Q: The target is 26S proteasome non-ATPase regulatory subunit 3 from Protostomia, possibly a single domain: MSILLGRIKAIQLDYSSAHEHLVSALRKAPQHTAIGFKQTLHKLNTVVELLLGEQPDRSIFRQTTFKAALQPYFQLTQAIHAGDLSRFNDTLRVHGAQFSADKMYTLIIRLRHNVIKTGVRRISLSYSRISLVDIAKKLQLDSVEDAEYIVAKNHIISELELTTQNRGP

The starting minibinder is: MSEEERRAEFERRLRRIRRRTRKQRADIPNADPDDLPNIMIDAVNLMADAKDLEGTHEPIQELLEEISELFEEYAASVEEKARNN

Predicted starting complex, target first:
Amino acid sequence: MSILLGRIKAIQLDYSSAHEHLVSALRKAPQHTAIGFKQTLHKLNTVVELLLGEQPDRSIFRQTTFKAALQPYFQLTQAIHAGDLSRFNDTLRVHGAQFSADKMYTLIIRLRHNVIKTGVRRISLSYSRISLVDIAKKLQLDSVEDAEYIVAKNHIISELELTTQNRGP
Amino acid sequence: MSEEERRAEFERRLRRIRRRTRKQRADIPNADPDDLPNIMIDAVNLMADAKDLEGTHEPIQELLEEISELFEEYAASVEEKARNN
């Protein structure tokens, strides 16, 4: 019983635990020391916050010390907040080499789910009726079948009236 | 893919992630303090890889616990280094 509960807590808190430690380390770091050390922590913390579904504090992206190093991560944050898969894919295309050099690329591609989830939510708030074809176009999915799967998985089906008769753009 | 092939693939992936975890744990005593943030990135990637596994729940839970313990050890070292820098 207690061992199982401990394992459930570990699984549920792995990114949350990482976030707590990253915030603590960044809070305790002297402002003018170990700039590269802090840049790396800020990059990781940004991605961890996004994996948790949170919005990173925008003020860090405006600080002169970190602005240039964090610029690709700010673009990533903006694409995810907007639920804009086109911006997300463009950010990966433009900055993919830097993300790979930072060892963040594999983590960042996992964020695609969050972009799609936000995009589906925005569609559900904008339309009472929409075709699966139009959903696939708005989210830049490879197929209508992908749109059908995503809508079914995201618990928003009851909020949208889907049509098969409206197959055009 | 047959059930036997699927189980074998799961076990291979599980062993690979476990091996990486234990290698990183062995490296902690010799870690360069300046590299600790990058090592912490490696730990988060291990967490992500373990969460992607599809298969028997118990071995995945055991692996995630092992990675969580490793991560706590790295995080403590990074936090101590940040305080001293």
């Amino acid at each position: 019983m207690s061992i199982l509960l401990g394992r459930i807590k570990a699984i549920q808190l792995d990114y949350s635990s990482a976030h707590e430690h990253l915030v603590s380390a960044l809070r305790k770091a002297p402002q003018h020391t170990a700039i590269g050390f802090k840049q790396t922590l800020h990059k990781l913390n940004t991605v961890v916050e996004l994996l948790l579904g949170e919005q990173p504090d925008r003020s860090i992206f405006r600080q002169t010390t970190f602005k240039a190093a964090l610029q690709p991560y700010f673009q990533l944050t903006q694409a995810i907040h907007a639920g804009d898969l086109s911006r997300f894919n463009d950010t990966l295309r433009v900055h993919g080499a830097q993300f790979s050099a930072d060892k963040m690329y594999t983590l960042i591609i996992r964020l695609r789910h969050n972009v799609i989830k936000t995009g589906v939510r925005r569609i559900s708030l904008s339309y009472s009726r929409i075709s699966l074809v139009d959903i696939a176009k708005k989210l830049q999915l490879d197929s209508v079948e992908d749109a059908e799967y995503i809508v079914a998985k995201n618990h928003i089906i009851s909020e949208l009236e889907l049509t098969t008769q409206n197959r055009g753009p | 893919m047959s059930e036997e092939e699927r189980r074998a693939e799961f076990e291979r992936r599980l062993r690979r992630i476990r091996r990486r975890t234990r290698k990183q744990r062995a490296d902690i005593p010799n870690a360069d303090p300046d590299d600790l943030p990058n090592i912490m990135i490696d730990a988060v990637n291990l967490m992500a890889d373990a969460k992607d596994l599809e298969g028997t729940h118990e071995p995945i839970q055991e692996l995630l616990e092992e990675i969580s313990e490793l991560f706590e050890e790295y995080a403590a070292s990074v936090e101590e280094k940040a305080r001293n820098n």

A: All structures and binding changes here are computed predictions, unconfirmed by measurement.

Q: How would you classify the binder substitutions Ile41→Tyr, Val44→Tyr and Asp49→Tyr: enhancing, neutral or detrimental?

A: Ile41 rests against target Leu44, Lys103 and Met104, and Val44 against target Tyr15, Leu44 and Leu107. Asp49 salt-bridges target Arg110. The prediction is strongly detrimental, with no reliable binding arrangement. Three bulky rings may overcrowd this face of the binder's second helix.

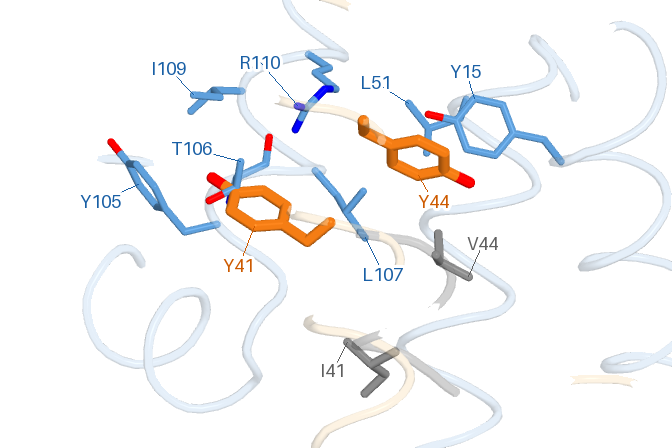
Ile41→Tyr and Val44→Tyr overlaid on the starting pose near target Tyr15 and Leu107, with old side chains gray, new ones orange and target residues blue. In every panel, a dashed line is a polar contact in that particular model; the text follows the consensus of the predictions, so the two can differ.

Q: Would Met40→Gln, Ile41→Arg and Ala82→Leu be expected to raise or lower binding?

A: Met40 touches target Leu22, Ile41 the target's Leu44 patch, and Ala82 target Ala29. They are predicted to lower it sharply, leaving the docking uncertain. Burying polar groups against leucines is probably costly.

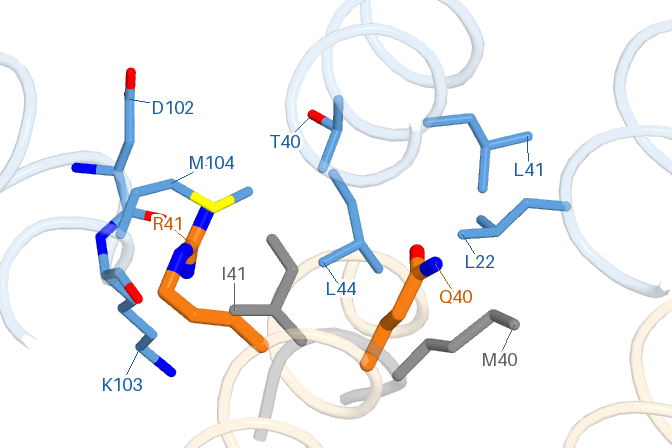
Met40→Gln and Ile41→Arg overlaid on the starting pose near target Leu22 and Leu44.

Q: Would Ile41→Leu, Glu65→Trp and Ala82→Lys give me a better binder?

A: Ile41 and Ala82 sit as before, while Glu65 grazes target Ala10. No, a much worse one is predicted, without a dependable pose. Even leucine's different branching might fit poorly, but the other substitutions could be responsible.

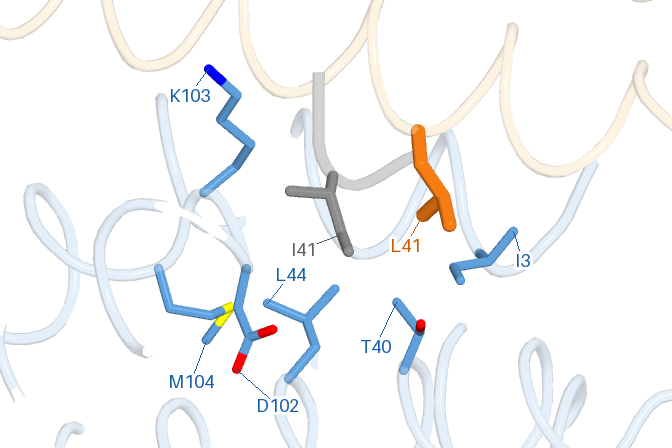
Ile41→Leu near target Leu44, Lys103 and Met104.

Q: Pro37→Lys, Met47→Ser and Gln61→Asn: good idea or bad?

A: Pro37 nestles against target Phe37, Thr40 and Leu41, Met47 against target Asp14, and Gln61 against target Ile11. Bad idea; predicted binding plunges and placement becomes unclear. Lysine may be too long and charged for that largely nonpolar site.

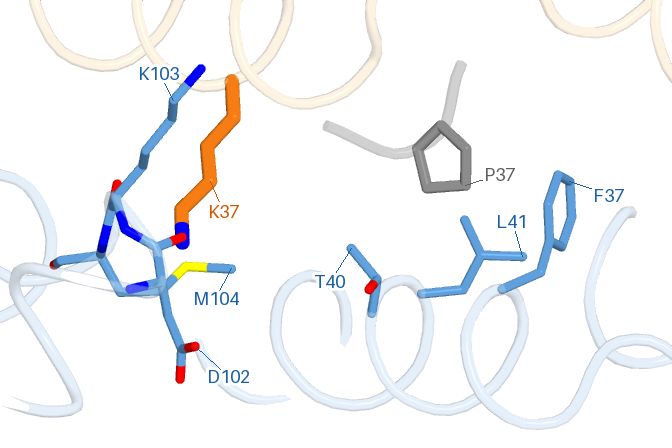
Pro37→Lys overlaid on the starting pose near target Phe37, Thr40 and Leu41.

Q: How do Ile41→Thr, Asn45→Tyr and Arg83→Glu classify?

A: A turn beyond Ile41's hydrophobic contacts, Asn45 hydrogen-bonds to the target's Lys103 backbone and touches its Leu107. Arg83 sits near the like-charged target Lys28. Strongly detrimental, by prediction, with no trustworthy pose. Lost packing and hydrogen bonding may outweigh any relief of repulsion.

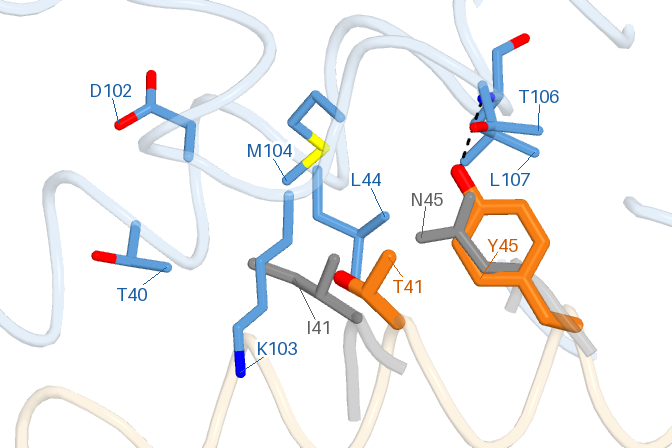
Asn45→Tyr and Ile41→Thr near target Leu44, Lys103 and Leu107.

Q: Should Met47→Glu, Phe71→Ile and Ala75→Trp raise or lower predicted binding?

A: Met47 meets target Asp14, Phe71 target Ala18 and His21, and Ala75 that same histidine. They are expected to lower it greatly. Trp75 covers target Ala18, His21 and Leu22, but the binder shifts, and its Glu47 and Ile71 make no lasting contact. Target Asp14 may repel the glutamate.

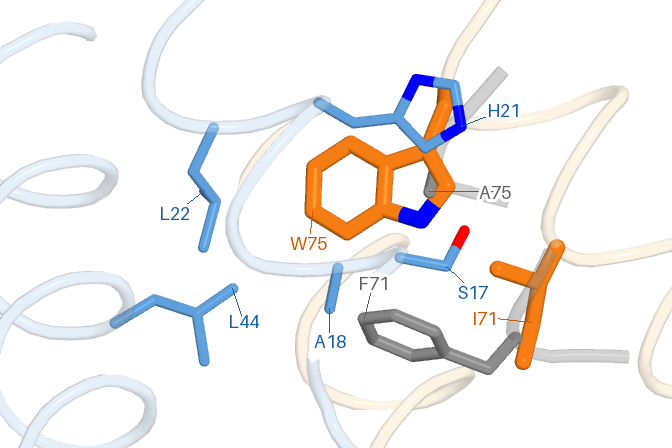
Ala75→Trp and Phe71→Ile near target Ala18, His21 and Leu22.

Q: Would ordering Glu69→Gly, Glu72→Asp and Tyr74→Met get me a better binder?

A: Only Glu72 consistently touches the target, at His21. Yes, a far better one is predicted. Asp72 hydrogen-bonds to that histidine, which binder Met40 now also reaches, while Gly69 and Met74 lack stable contacts. The shorter acid may position its carboxylate better, though its contribution isn't isolated. This mutant becomes the template, the design carried forward.

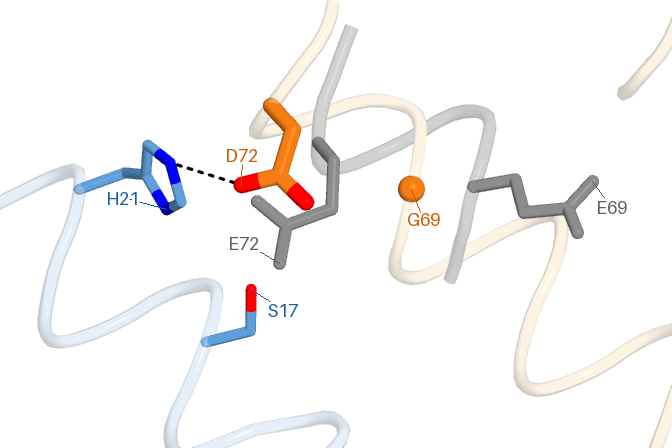
Glu72→Asp and Glu69→Gly with target Ser17 and His21.

Q: Met40→Leu, Met47→Leu and Leu64→Ile: good or bad for predicted binding?

A: Met40 lies against target His21 and Leu22, Met47 against target Asp14 and Tyr15, and Leu64 brushes that aspartate. Bad; modelled binding drops. Leu47 and Ile64 keep similar contacts, but Leu40 only skims the target's leucines, suggesting that methionine's reach matters.

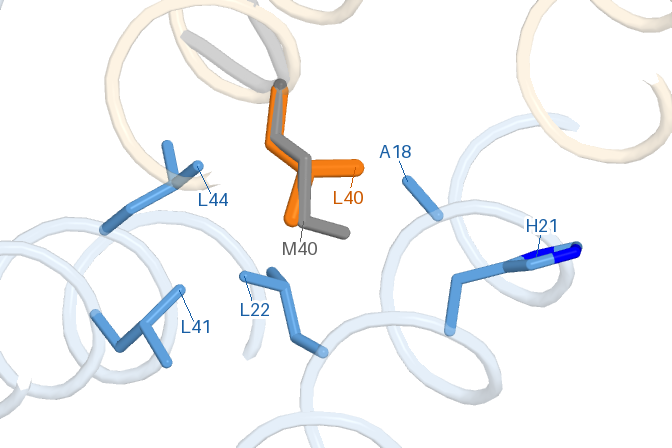
Met40→Leu near target His21, Leu22 and Leu44.

Q: Is the mutant with Asp42→Lys, Asp49→Trp and Asp72→Leu enhancing, neutral or detrimental?

A: The first two aspartates salt-bridge target Lys103 and Arg110, and the third hydrogen-bonds to target His21. The computed effect is severely detrimental. All three interactions vanish, the pose moves, and binder Asn45 loses its hydrogen bond. The replacements probably sacrifice polar complementarity for little packing.

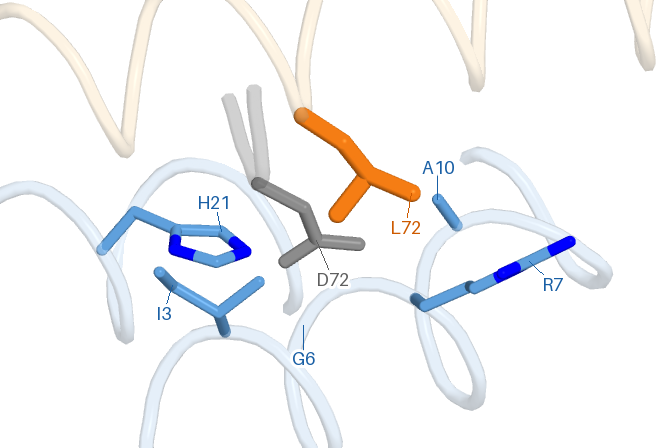
Asp72→Leu with target Arg7, Ala10 and His21.

Q: Relative to the template, would Pro37→Ala, Met47→Ile and Lys51→Glu be expected to raise or lower binding?

A: Pro37 occupies the target's Phe37 patch. Met47 and Lys51 both touch target Asp14 and Tyr15, the lysine pairing with the acid. Raise it, according to the prediction. In a shifted pose, Ala37 retains target Phe37 and Thr40, and Ile47 keeps methionine's partners. Glu51 touches target Ile11 and takes over binder Asp52's salt bridge to target Arg110, which also hydrogen-bonds to binder Ala48's backbone. That rearrangement may explain the gain. All three substitutions join the template.

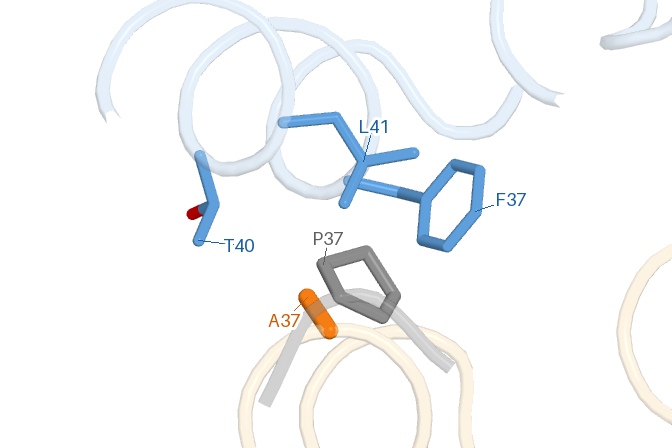
Pro37→Ala near target Phe37, Thr40 and Leu41.

Q: Would Pro33→Ile, Val44→Leu and Ile47→Met improve on what I have now?

A: Pro33 touches target Phe37; Val44, target Leu44, Val48 and Leu107; and Ile47, target Asp14 and Tyr15. No, a worse binder is expected. Ile33 and Met47 preserve those partners, but binder Leu44 trades target Val48 and Leu107 for Ala18, so compact valine may fit better.

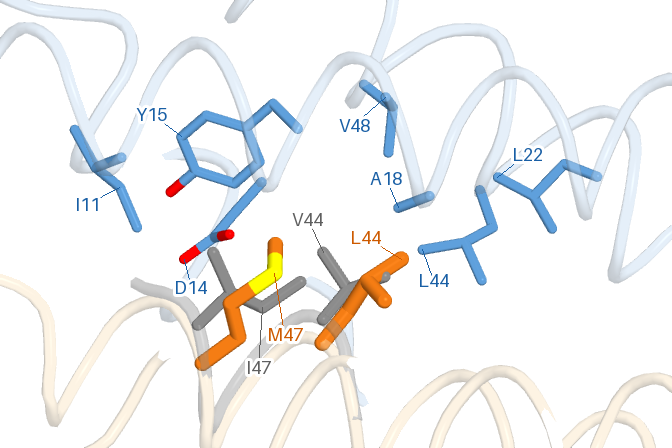
Val44→Leu and Ile47→Met near target Tyr15, Ala18 and Leu44.

Q: Ala48→Leu, Glu51→Leu and Glu54→Gln: good idea or bad?

A: Ala48 and Glu51 hold target Arg110, while Glu54 has no regular partner. Bad idea; predicted affinity falls steeply. Leu48 touches target Leu107 and Arg110, and Leu51 target Ile11, but this apparently cannot replace the lost hydrogen bond and salt bridge.

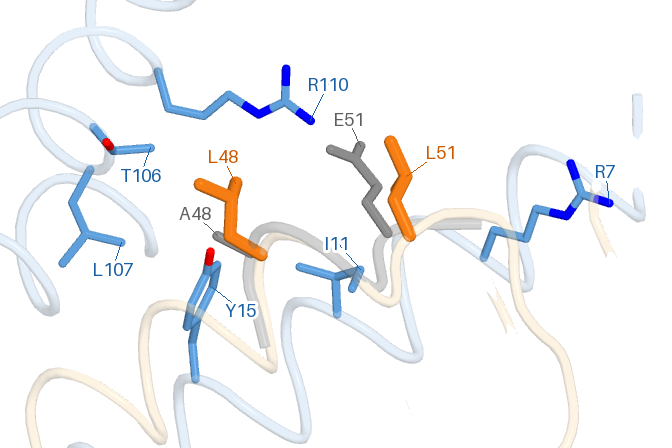
Ala48→Leu and Glu51→Leu near target Ile11, Leu107 and Arg110.

Q: How would you class Ala37→Trp, Glu65→Thr and Asp72→Tyr?

A: Ala37 adjoins target Phe37 and Thr40, Glu65 grazes target His21, and Asp72 now salt-bridges target Lys28. Highly detrimental in the model, with docking unresolved. Tryptophan may not fit, and tyrosine gives up the charge pairing.

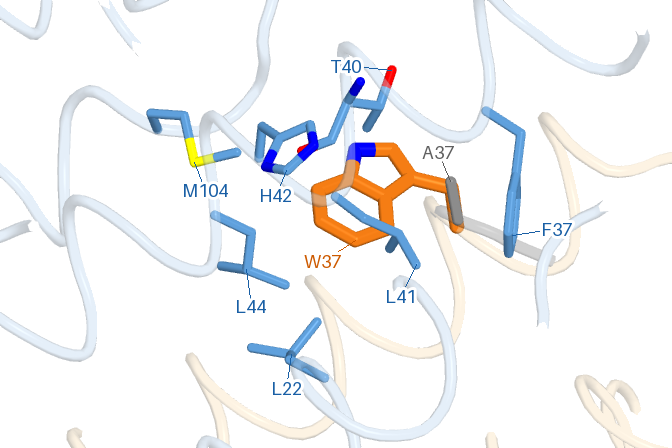
Ala37→Trp overlaid on the template's pose near target Phe37 and Thr40.

Q: Would modelled binding rise or fall with Asn38→Gln, Asn45→Glu and Phe71→Asp?

A: Asn38 brushes target Lys103, Asn45 meets target Leu107, and Phe71 touches target Ala25 and Phe37. Neither; predicted binding is about unchanged. Gln38 and Glu45 keep those contacts. Asp71 loses target Phe37 but salt-bridges target Lys28, perhaps an even trade. The template stays.

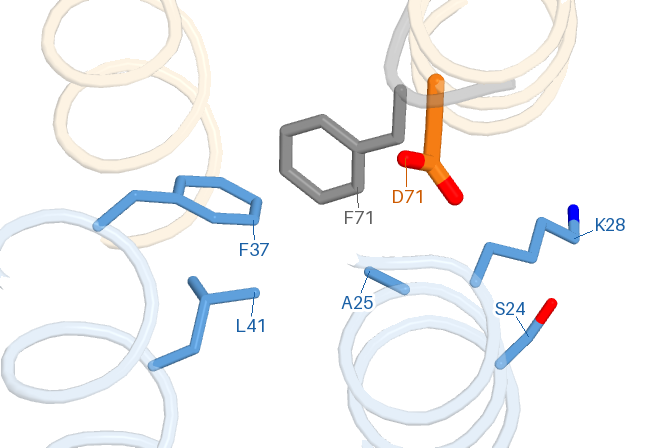
Phe71→Asp near target Ala25, Lys28 and Phe37.

Q: Would Asn38→Gln, Ile47→Arg and His57→Trp make a better binder?

A: Asn38 skims target Lys103, and Ile47 touches target Asp14 and Tyr15. His57 contacts target Leu13 and hydrogen-bonds to target Asp14. No, a far worse one is predicted, with no convincing pose. Disruption around that aspartate is a plausible cause.

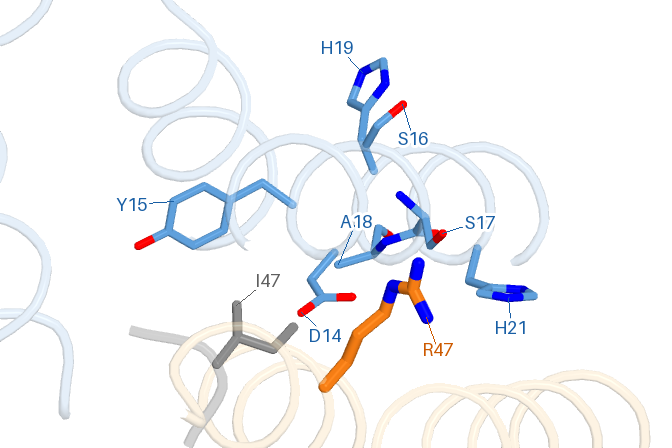
Ile47→Arg overlaid on the template's pose near target Asp14 and Tyr15.

Q: Met40→Trp, Ala48→Glu and Leu64→Phe: good or bad?

A: Met40 fits among target Ala18, Leu22 and Leu44, Ala48 against target Arg110, and Leu64 against target Ser17 and Ala18. Bad; computed binding drops greatly and the placement is doubtful. Three larger side chains may force the helices apart.

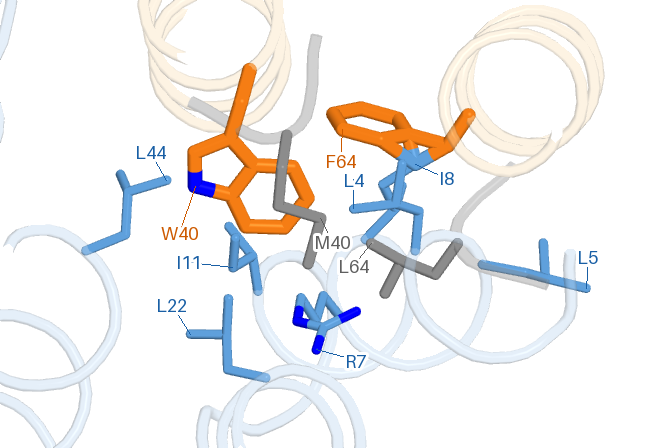
Met40→Trp and Leu64→Phe with target Ile11, Leu22 and Leu44.

Q: Which design comes out best?

A: The template carrying Pro37→Ala, Met47→Ile, Lys51→Glu, Glu69→Gly, Glu72→Asp and Tyr74→Met. Its interface is confidently modelled, and it is predicted to bind far better than the start.

Its sequence is: MSEEERRAEFERRLRRIRRRTRKQRADIPNADPDDLANIMIDAVNLIADAEDLEGTHEPIQELLEEISGLFDEMAASVEEKARNN

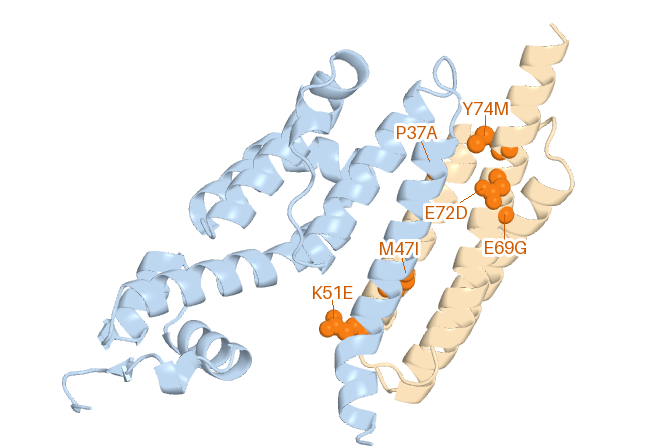
The final complex, with the target pale blue, the binder pale orange and substituted side chains as orange spheres.

Q: What does this target want from a binder?

A: The predictions favor a closely fitted hydrophobic face on the binder's second helix: small Ala37 by target Phe37, flexible Met40 by target Leu22, branched Ile41 and Val44 around target Leu44, and Ile47 by target Tyr15. Around it they favor polar partners: Glu51 and Ala48's backbone for target Arg110, His57 and Gln61 for target Asp14, and Asp72 for target Lys28. Binder positions 38, 45 and 71 tolerate some change.

They disfavor bulky or charged replacements in the hydrophobic face, and swapping paired acids for nonpolar or aromatic residues. Every mutant replacing binder Ile41 is predicted to fare far worse, but substitutions always come in groups, so each single-position preference remains an inference.